# Side-chain changes in a minibinder against a Paenibacillus FeS cluster biogenesis protein

The target is an FeS cluster biogenesis domain-containing protein from Paenibacillus, and the sequence used may be one domain of it. The site combines a helical patch, strand residues and several loops. All structures and effects described here are computational predictions, with no binding measurements behind them.

Target sequence: MNVHFTEEAAEFVRSRFFADSSAGALKLAYDTDGCGCAVNGVAALWVVDSPEEDDRLARSNVFTVFFDPRQELFFEDRLTVDRKPGQQTLVLKSSQQTYNPAMKTTDLRSKAGV

Starting 74-residue binder: NNYKLMEKIYWTLLFAEHFAEFIEVLEKLERTQKKLEKAGGEDREKLEYEELMYQINARVRFNALKRIIKKLAQ

The binder initially engages mainly through helix 2. Its Glu50, Met53 and Tyr54 meet the target loop around Val39, Asn57 hydrogen-bonds to target Tyr30, and Val60 lies against target Tyr30, Phe74 and Tyr99. Binder Ala64, Arg67 and Ile68, with Leu14 and His18 from helix 1, surround the target's helical Leu73 and Phe74. Each trial introduces mutations into the binder and is compared with the current lead, the best design so far.

## Helix 2 and the target loops

Leu14Met/Met53Ser/Arg59Phe is predicted to be damaging relative to the starting design. Met14 gives up leucine's contact with target Leu73, and the short Ser53 keeps target Val39 but loses Val42. Binder Tyr54 also loses its hydrogen bond to the target Ala38 backbone. Phe59 sits more firmly on target Gln97 than arginine does, but lost hydrophobic packing may outweigh this. No single mutation can be held responsible.

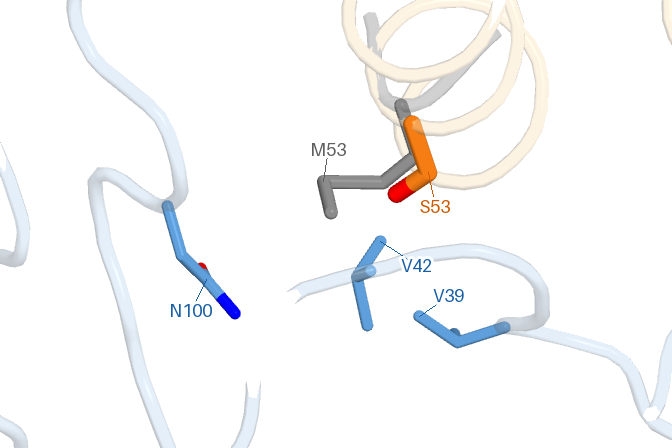
Met53Ser beside target Val39, Val42 and Asn100, with the old side chain gray, the new one orange and target residues blue. Throughout, dashed lines are the polar contacts of just the one model drawn; the description keeps to bonds found in a majority of the models.

Gln55Lys, in helix 2, is expected to enhance affinity and becomes the current lead. Neither side chain makes a persistent target contact, although binder Arg67 gains packing against target Leu73. The added positive charge may act indirectly; the contacts at position 55 offer no explanation.

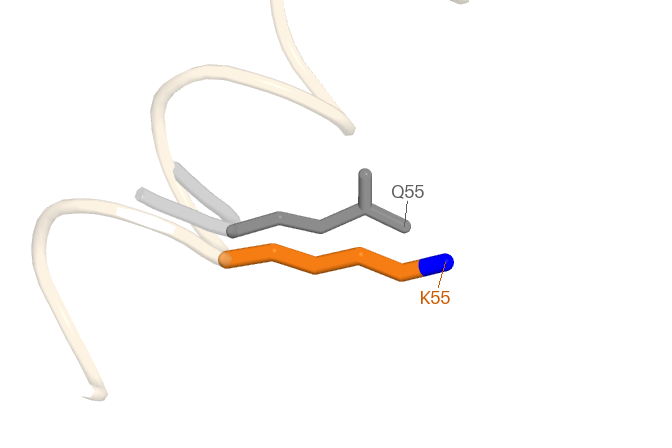
Gln55Lys, with no target residue near enough to be drawn.

The combination Tyr49His/Tyr54Lys/Ile56Thr is expected to reduce affinity and is discarded. His49 loses tyrosine's contact with target Cys37, Lys54 loses a light touch on target Ala38 and Val39, and Thr56 retains target Tyr99 but not Pro101. Binder Met53 picks up Pro101, while Arg59 and Arg67 lose packing on target Gln97 and Leu73, respectively. All three replacements are more polar, which may collectively suit these largely nonpolar surfaces poorly.

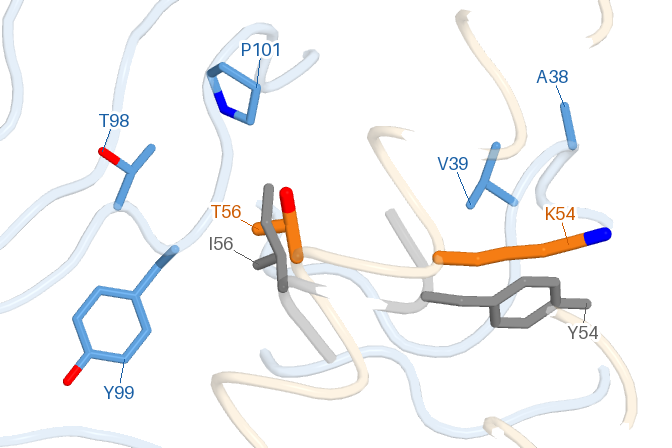
Ile56Thr and Tyr54Lys with target Ala38, Val39, Thr98, Tyr99 and Pro101.

Tyr54Phe is predicted to be tolerated, leaving the current lead in place. Phenylalanine rests more fully on target Ala38 and Val39, which the lead's tyrosine only grazes. The hydroxyl group therefore appears dispensable in this background.

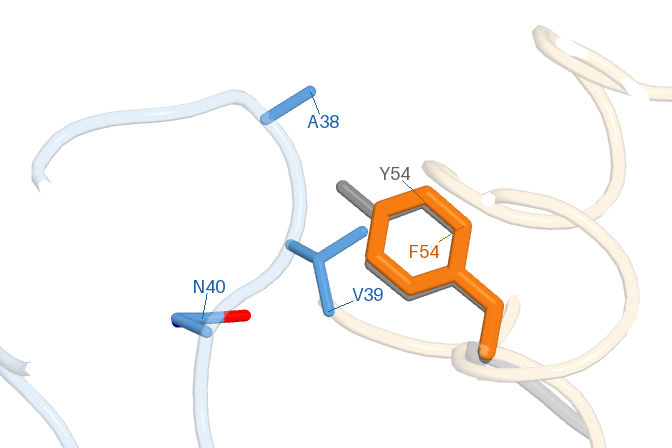
Tyr54Phe next to target Ala38, Val39 and Asn40.

For Leu52Phe/Met53Tyr/Asn63Thr, the predicted effect is damaging, so the lead is retained. Phe52 and Tyr53 turn marginal contacts with target Pro101 into firm ones, and Tyr53 also packs on target Val39 and hydrogen-bonds to Asn100, while losing a slight contact with Val42. Thr63 preserves the hydrogen bond to target Gln97, and binder Arg67 gains one to the target Phe75 backbone. These mostly added contacts do not account for the decline.

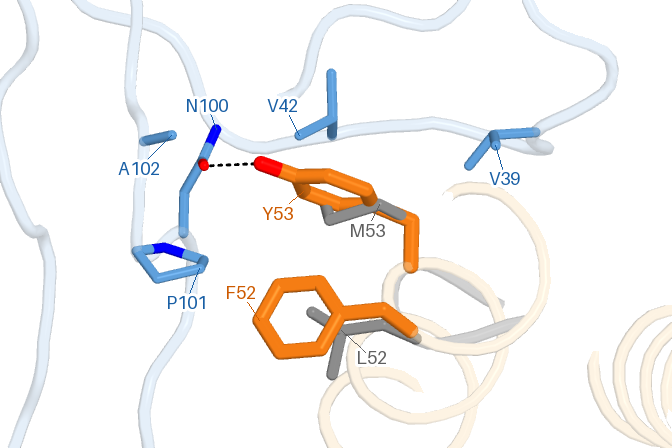
Met53Tyr and Leu52Phe with target Val39, Val42, Asn100, Pro101 and Ala102.

## The helical patch, the central aromatics and the rim

His18Arg, in helix 1, is predicted to be advantageous and is carried forward. Histidine touches target Leu73 and Phe74, whereas arginine touches only Phe74, and binder Asn57 loses its hydrogen bond to the target Gly41 backbone. Arginine's long, charged side chain may suit the edge of an aromatic patch, but the contacts alone do not explain the gain.

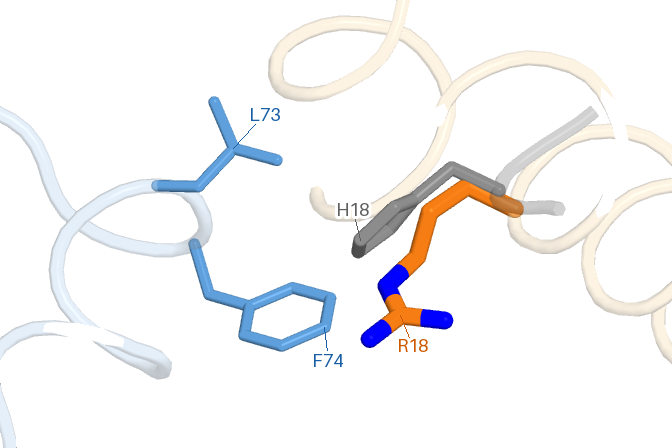
His18Arg alongside target Leu73 and Phe74.

With Val60Thr, the expected affinity is essentially unchanged, and the lead keeps valine. Threonine has a similar branched shape, preserves packing on target Tyr30, Phe74 and Tyr99, and adds a hydrogen bond to target Gln97. Binder Asn57 regains its bond to the target Gly41 backbone, while Tyr54 loses contact with target Val39. The new hydrogen bonding may just offset the cost of burying a hydroxyl group.

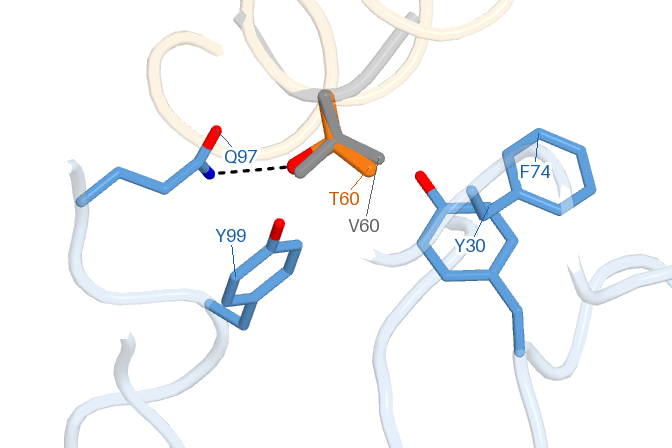
Val60Thr among target Tyr30, Phe74, Gln97 and Tyr99.

Glu50Asn is predicted to be tolerated and does not displace the lead. Glutamate only brushes target Cys37 at this stage, and asparagine has no lasting target contact. The negative charge at this rim position seems to contribute little.

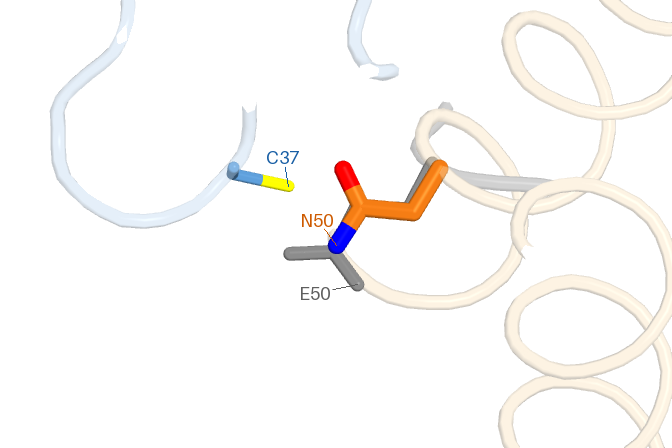
Glu50Asn near target Cys37.

Val60Ala is predicted to be severely damaging and is rejected. Valine nestles among target Tyr30, Phe74 and Tyr99, whereas the alanine variant cannot be placed on the target with confidence. Since threonine is tolerated, the likely requirement is enough bulk to fill the space between these rings.

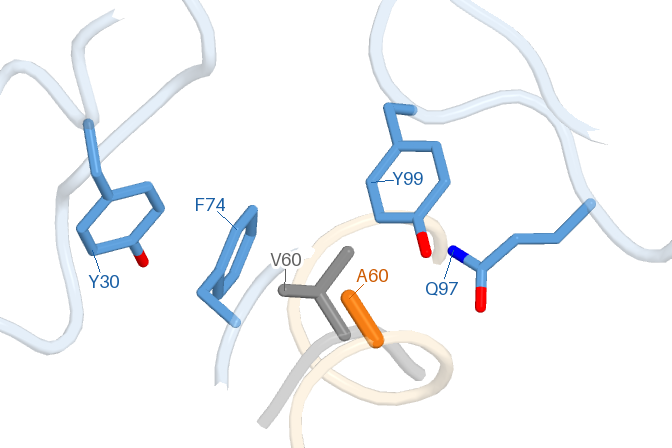
Val60Ala with target Tyr30, Phe74, Gln97 and Tyr99.

One helical turn further along, Ala64Glu is expected to reduce affinity, and alanine stays. Both residues contact target Leu73 and Phe74, but binder Ile68 loses Leu73 in the variant. Elsewhere, binder Trp11 gains target Leu73, Met53 gains target Pro101, and Asn57 bonds to the target Gly41 backbone. A larger, charged side chain against a hydrophobic patch plausibly costs more than these gains return.

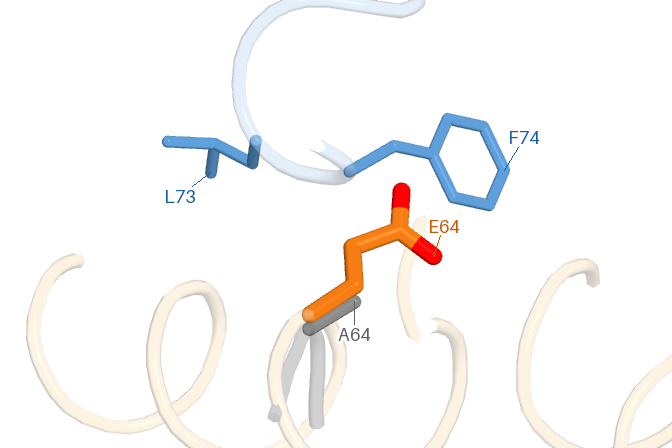
Ala64Glu facing target Leu73 and Phe74.

The prediction for Arg18Tyr is damaging, so arginine remains. Tyrosine adds target Leu73 to the existing Phe74 contact, and binder Asn57 recovers its bond to the target Gly41 backbone. Histidine and tyrosine thus both touch more of the patch than arginine yet fare worse, suggesting that charge or flexibility matters more here than ring packing.

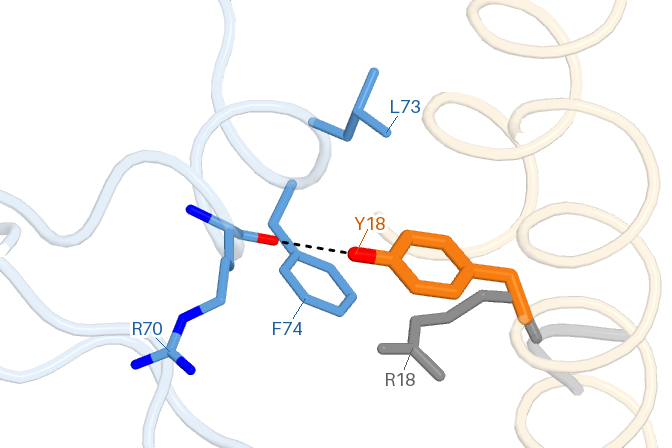
Arg18Tyr with target Arg70, Leu73 and Phe74.

Glu50Asp is predicted to be neutral and is not adopted. The shorter acid exchanges a glancing contact with target Cys37 for an equally slight one with Ala38. Together with the asparagine result, this points to a permissive position.

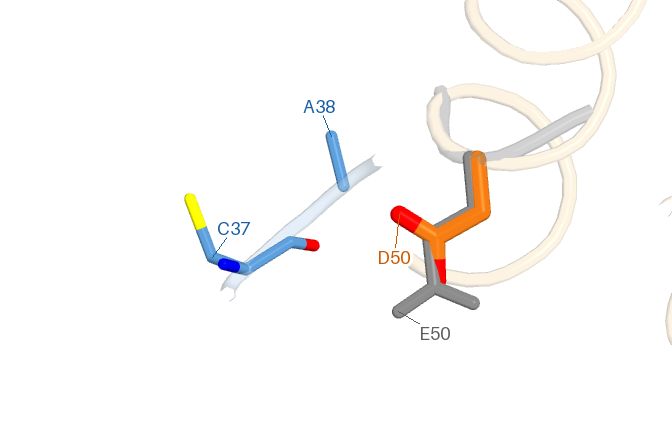
Glu50Asp beside target Cys37 and Ala38.

Ala64Trp is expected to reduce affinity sharply and is set aside. Tryptophan keeps target Leu73 and Phe74 and reaches Tyr30, but the surrounding interface rearranges. Binder Asn57 loses its hydrogen bond to target Tyr30, which bonds to binder Arg61 instead. Binder Arg18 and Ile56 lose target Phe74 and Tyr99, respectively, while Trp11 gains target Leu73 and Met53 gains target Pro101. Because both glutamate and tryptophan fare worse than alanine, limited space is a likely explanation.

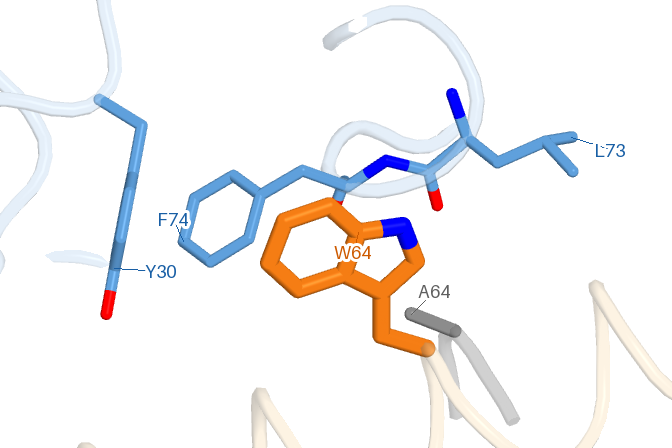
Ala64Trp against target Tyr30, Leu73 and Phe74.

## Around target Tyr30 and the binder's periphery

Asn57Asp is predicted to be advantageous and becomes the current lead. Aspartate maintains the hydrogen bond to target Tyr30 and the packing on target Gly41, and now packs against Tyr30 as well. Binder Arg18 loses its contact with target Phe74. A carboxylate is a strong acceptor for a tyrosine hydroxyl, which may explain the benefit of this nearly size-neutral exchange.

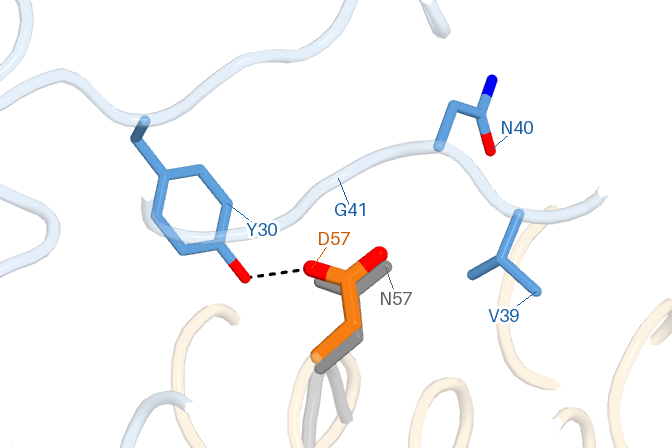
Asn57Asp with target Tyr30, Val39, Asn40 and Gly41.

Val60Ala/Ala64Glu/Arg67Gly is expected to reduce affinity greatly, and the lead stands. No reliable binding arrangement emerges for this variant. In the lead, Val60 fills the aromatic site, Ala64 rests on target Leu73, and Arg67 packs on Leu73 and bonds to its backbone. Val60Ala and Ala64Glu are each damaging alone in an earlier lead, so the outcome says little about Arg67Gly itself.

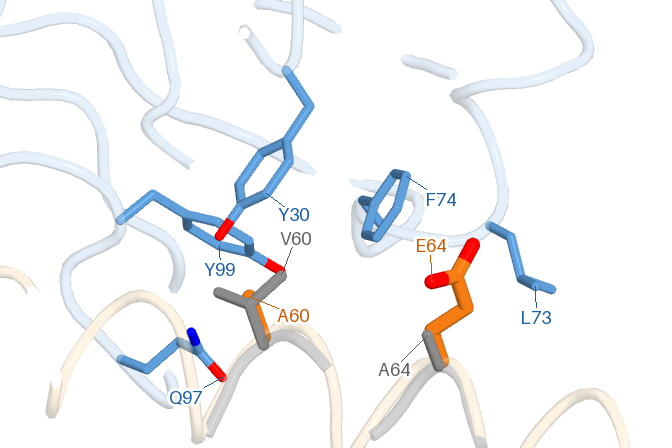
Val60Ala and Ala64Glu, laid onto the earlier design's pose, with target Tyr30, Leu73, Phe74, Gln97 and Tyr99.

In the Asp57 background, Val60Thr is predicted to be tolerated, and the lead is unchanged. Threonine again matches valine's packing on target Tyr30, Phe74 and Tyr99 and hydrogen-bonds to target Gln97. As before, the additional bond brings no clear net benefit.

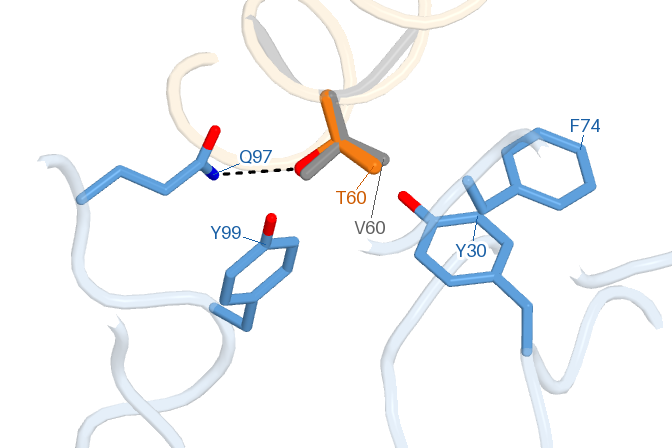
Val60Thr surrounded by target Tyr30, Phe74, Gln97 and Tyr99.

Glu42Lys, in the binder's loop, leaves the expected affinity about the same and is not kept. Neither residue maintains contact with the target, consistent with the small effect of reversing this charge.

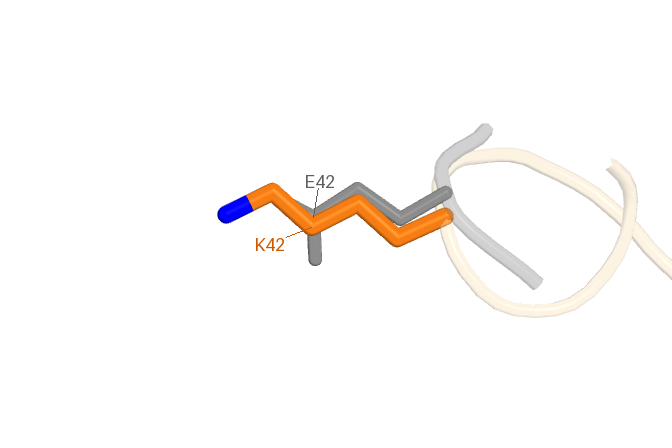
Glu42Lys, with no target residue within drawing range.

Lys28Asn/Val60Thr/Ala73Gln is expected to enhance affinity and becomes the current lead. Asn28, in helix 1, preserves lysine's hydrogen bond to target Asn40, and Thr60 keeps the aromatic packing while bonding to target Gln97. Binder position 73 stays clear of the target with either side chain. Binder Asp57 gains a bond to the target Gly41 backbone but loses its packing on target Tyr30, and Glu50 loses contact with target Val39. Val60Thr alone is neutral, so the gain may come from the other mutations or from the combination.

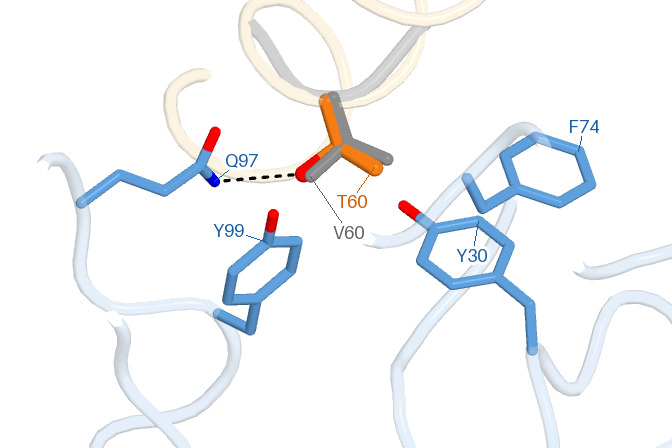
Val60Thr shown with target Tyr30, Phe74, Gln97 and Tyr99.

## The complete interface

The best design overall carries His18Arg/Lys28Asn/Gln55Lys/Asn57Asp/Val60Thr/Ala73Gln. It is predicted to be far better than the starting design, and its interface is modelled with confidence.

Final binder sequence: NNYKLMEKIYWTLLFAERFAEFIEVLENLERTQKKLEKAGGEDREKLEYEELMYKIDARTRFNALKRIIKKLQQ

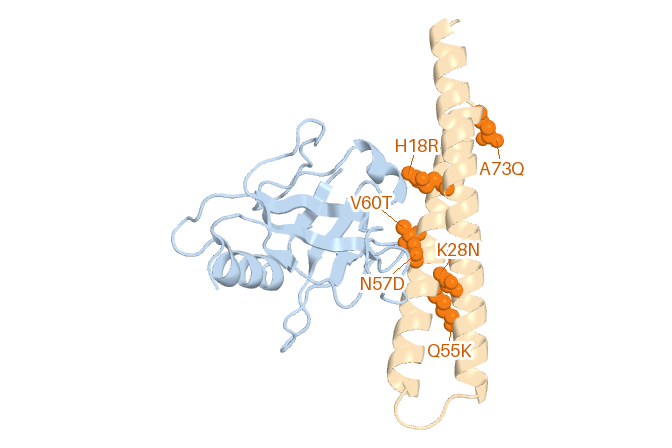
The final complex, with the target pale blue, the binder pale orange and side chains that differ from the start as orange spheres.

The predictions favor a helix that fits closely against target Tyr30, Leu73, Phe74 and Tyr99. Binder position 60 needs a compact, branched side chain such as valine or threonine, and position 64 does best with alanine. At position 57, aspartate is preferred to asparagine as the partner for target Tyr30.

Around this center, the favored design keeps hydrophobic Met53 and Ile56 against the target's Val39 and Pro101 loops, an aromatic residue at 54, and Trp11, Arg67 and Ile68 on target Leu73. Binder Asn28 and Asn63 supply hydrogen bonds to target Asn40 and Gln97, respectively. Most of these supporting residues are not tested individually. Arg18 and Lys55 are also favored, though neither has a steady target contact in the final model, while positions 42 and 50 tolerate the changes tried.

The predictions argue against shrinking position 60, placing a bulky or acidic residue at 64, returning a ring to 18, or making several hydrophobic contacts polar at once. Extra contacts alone are not a dependable guide to predicted affinity at this site.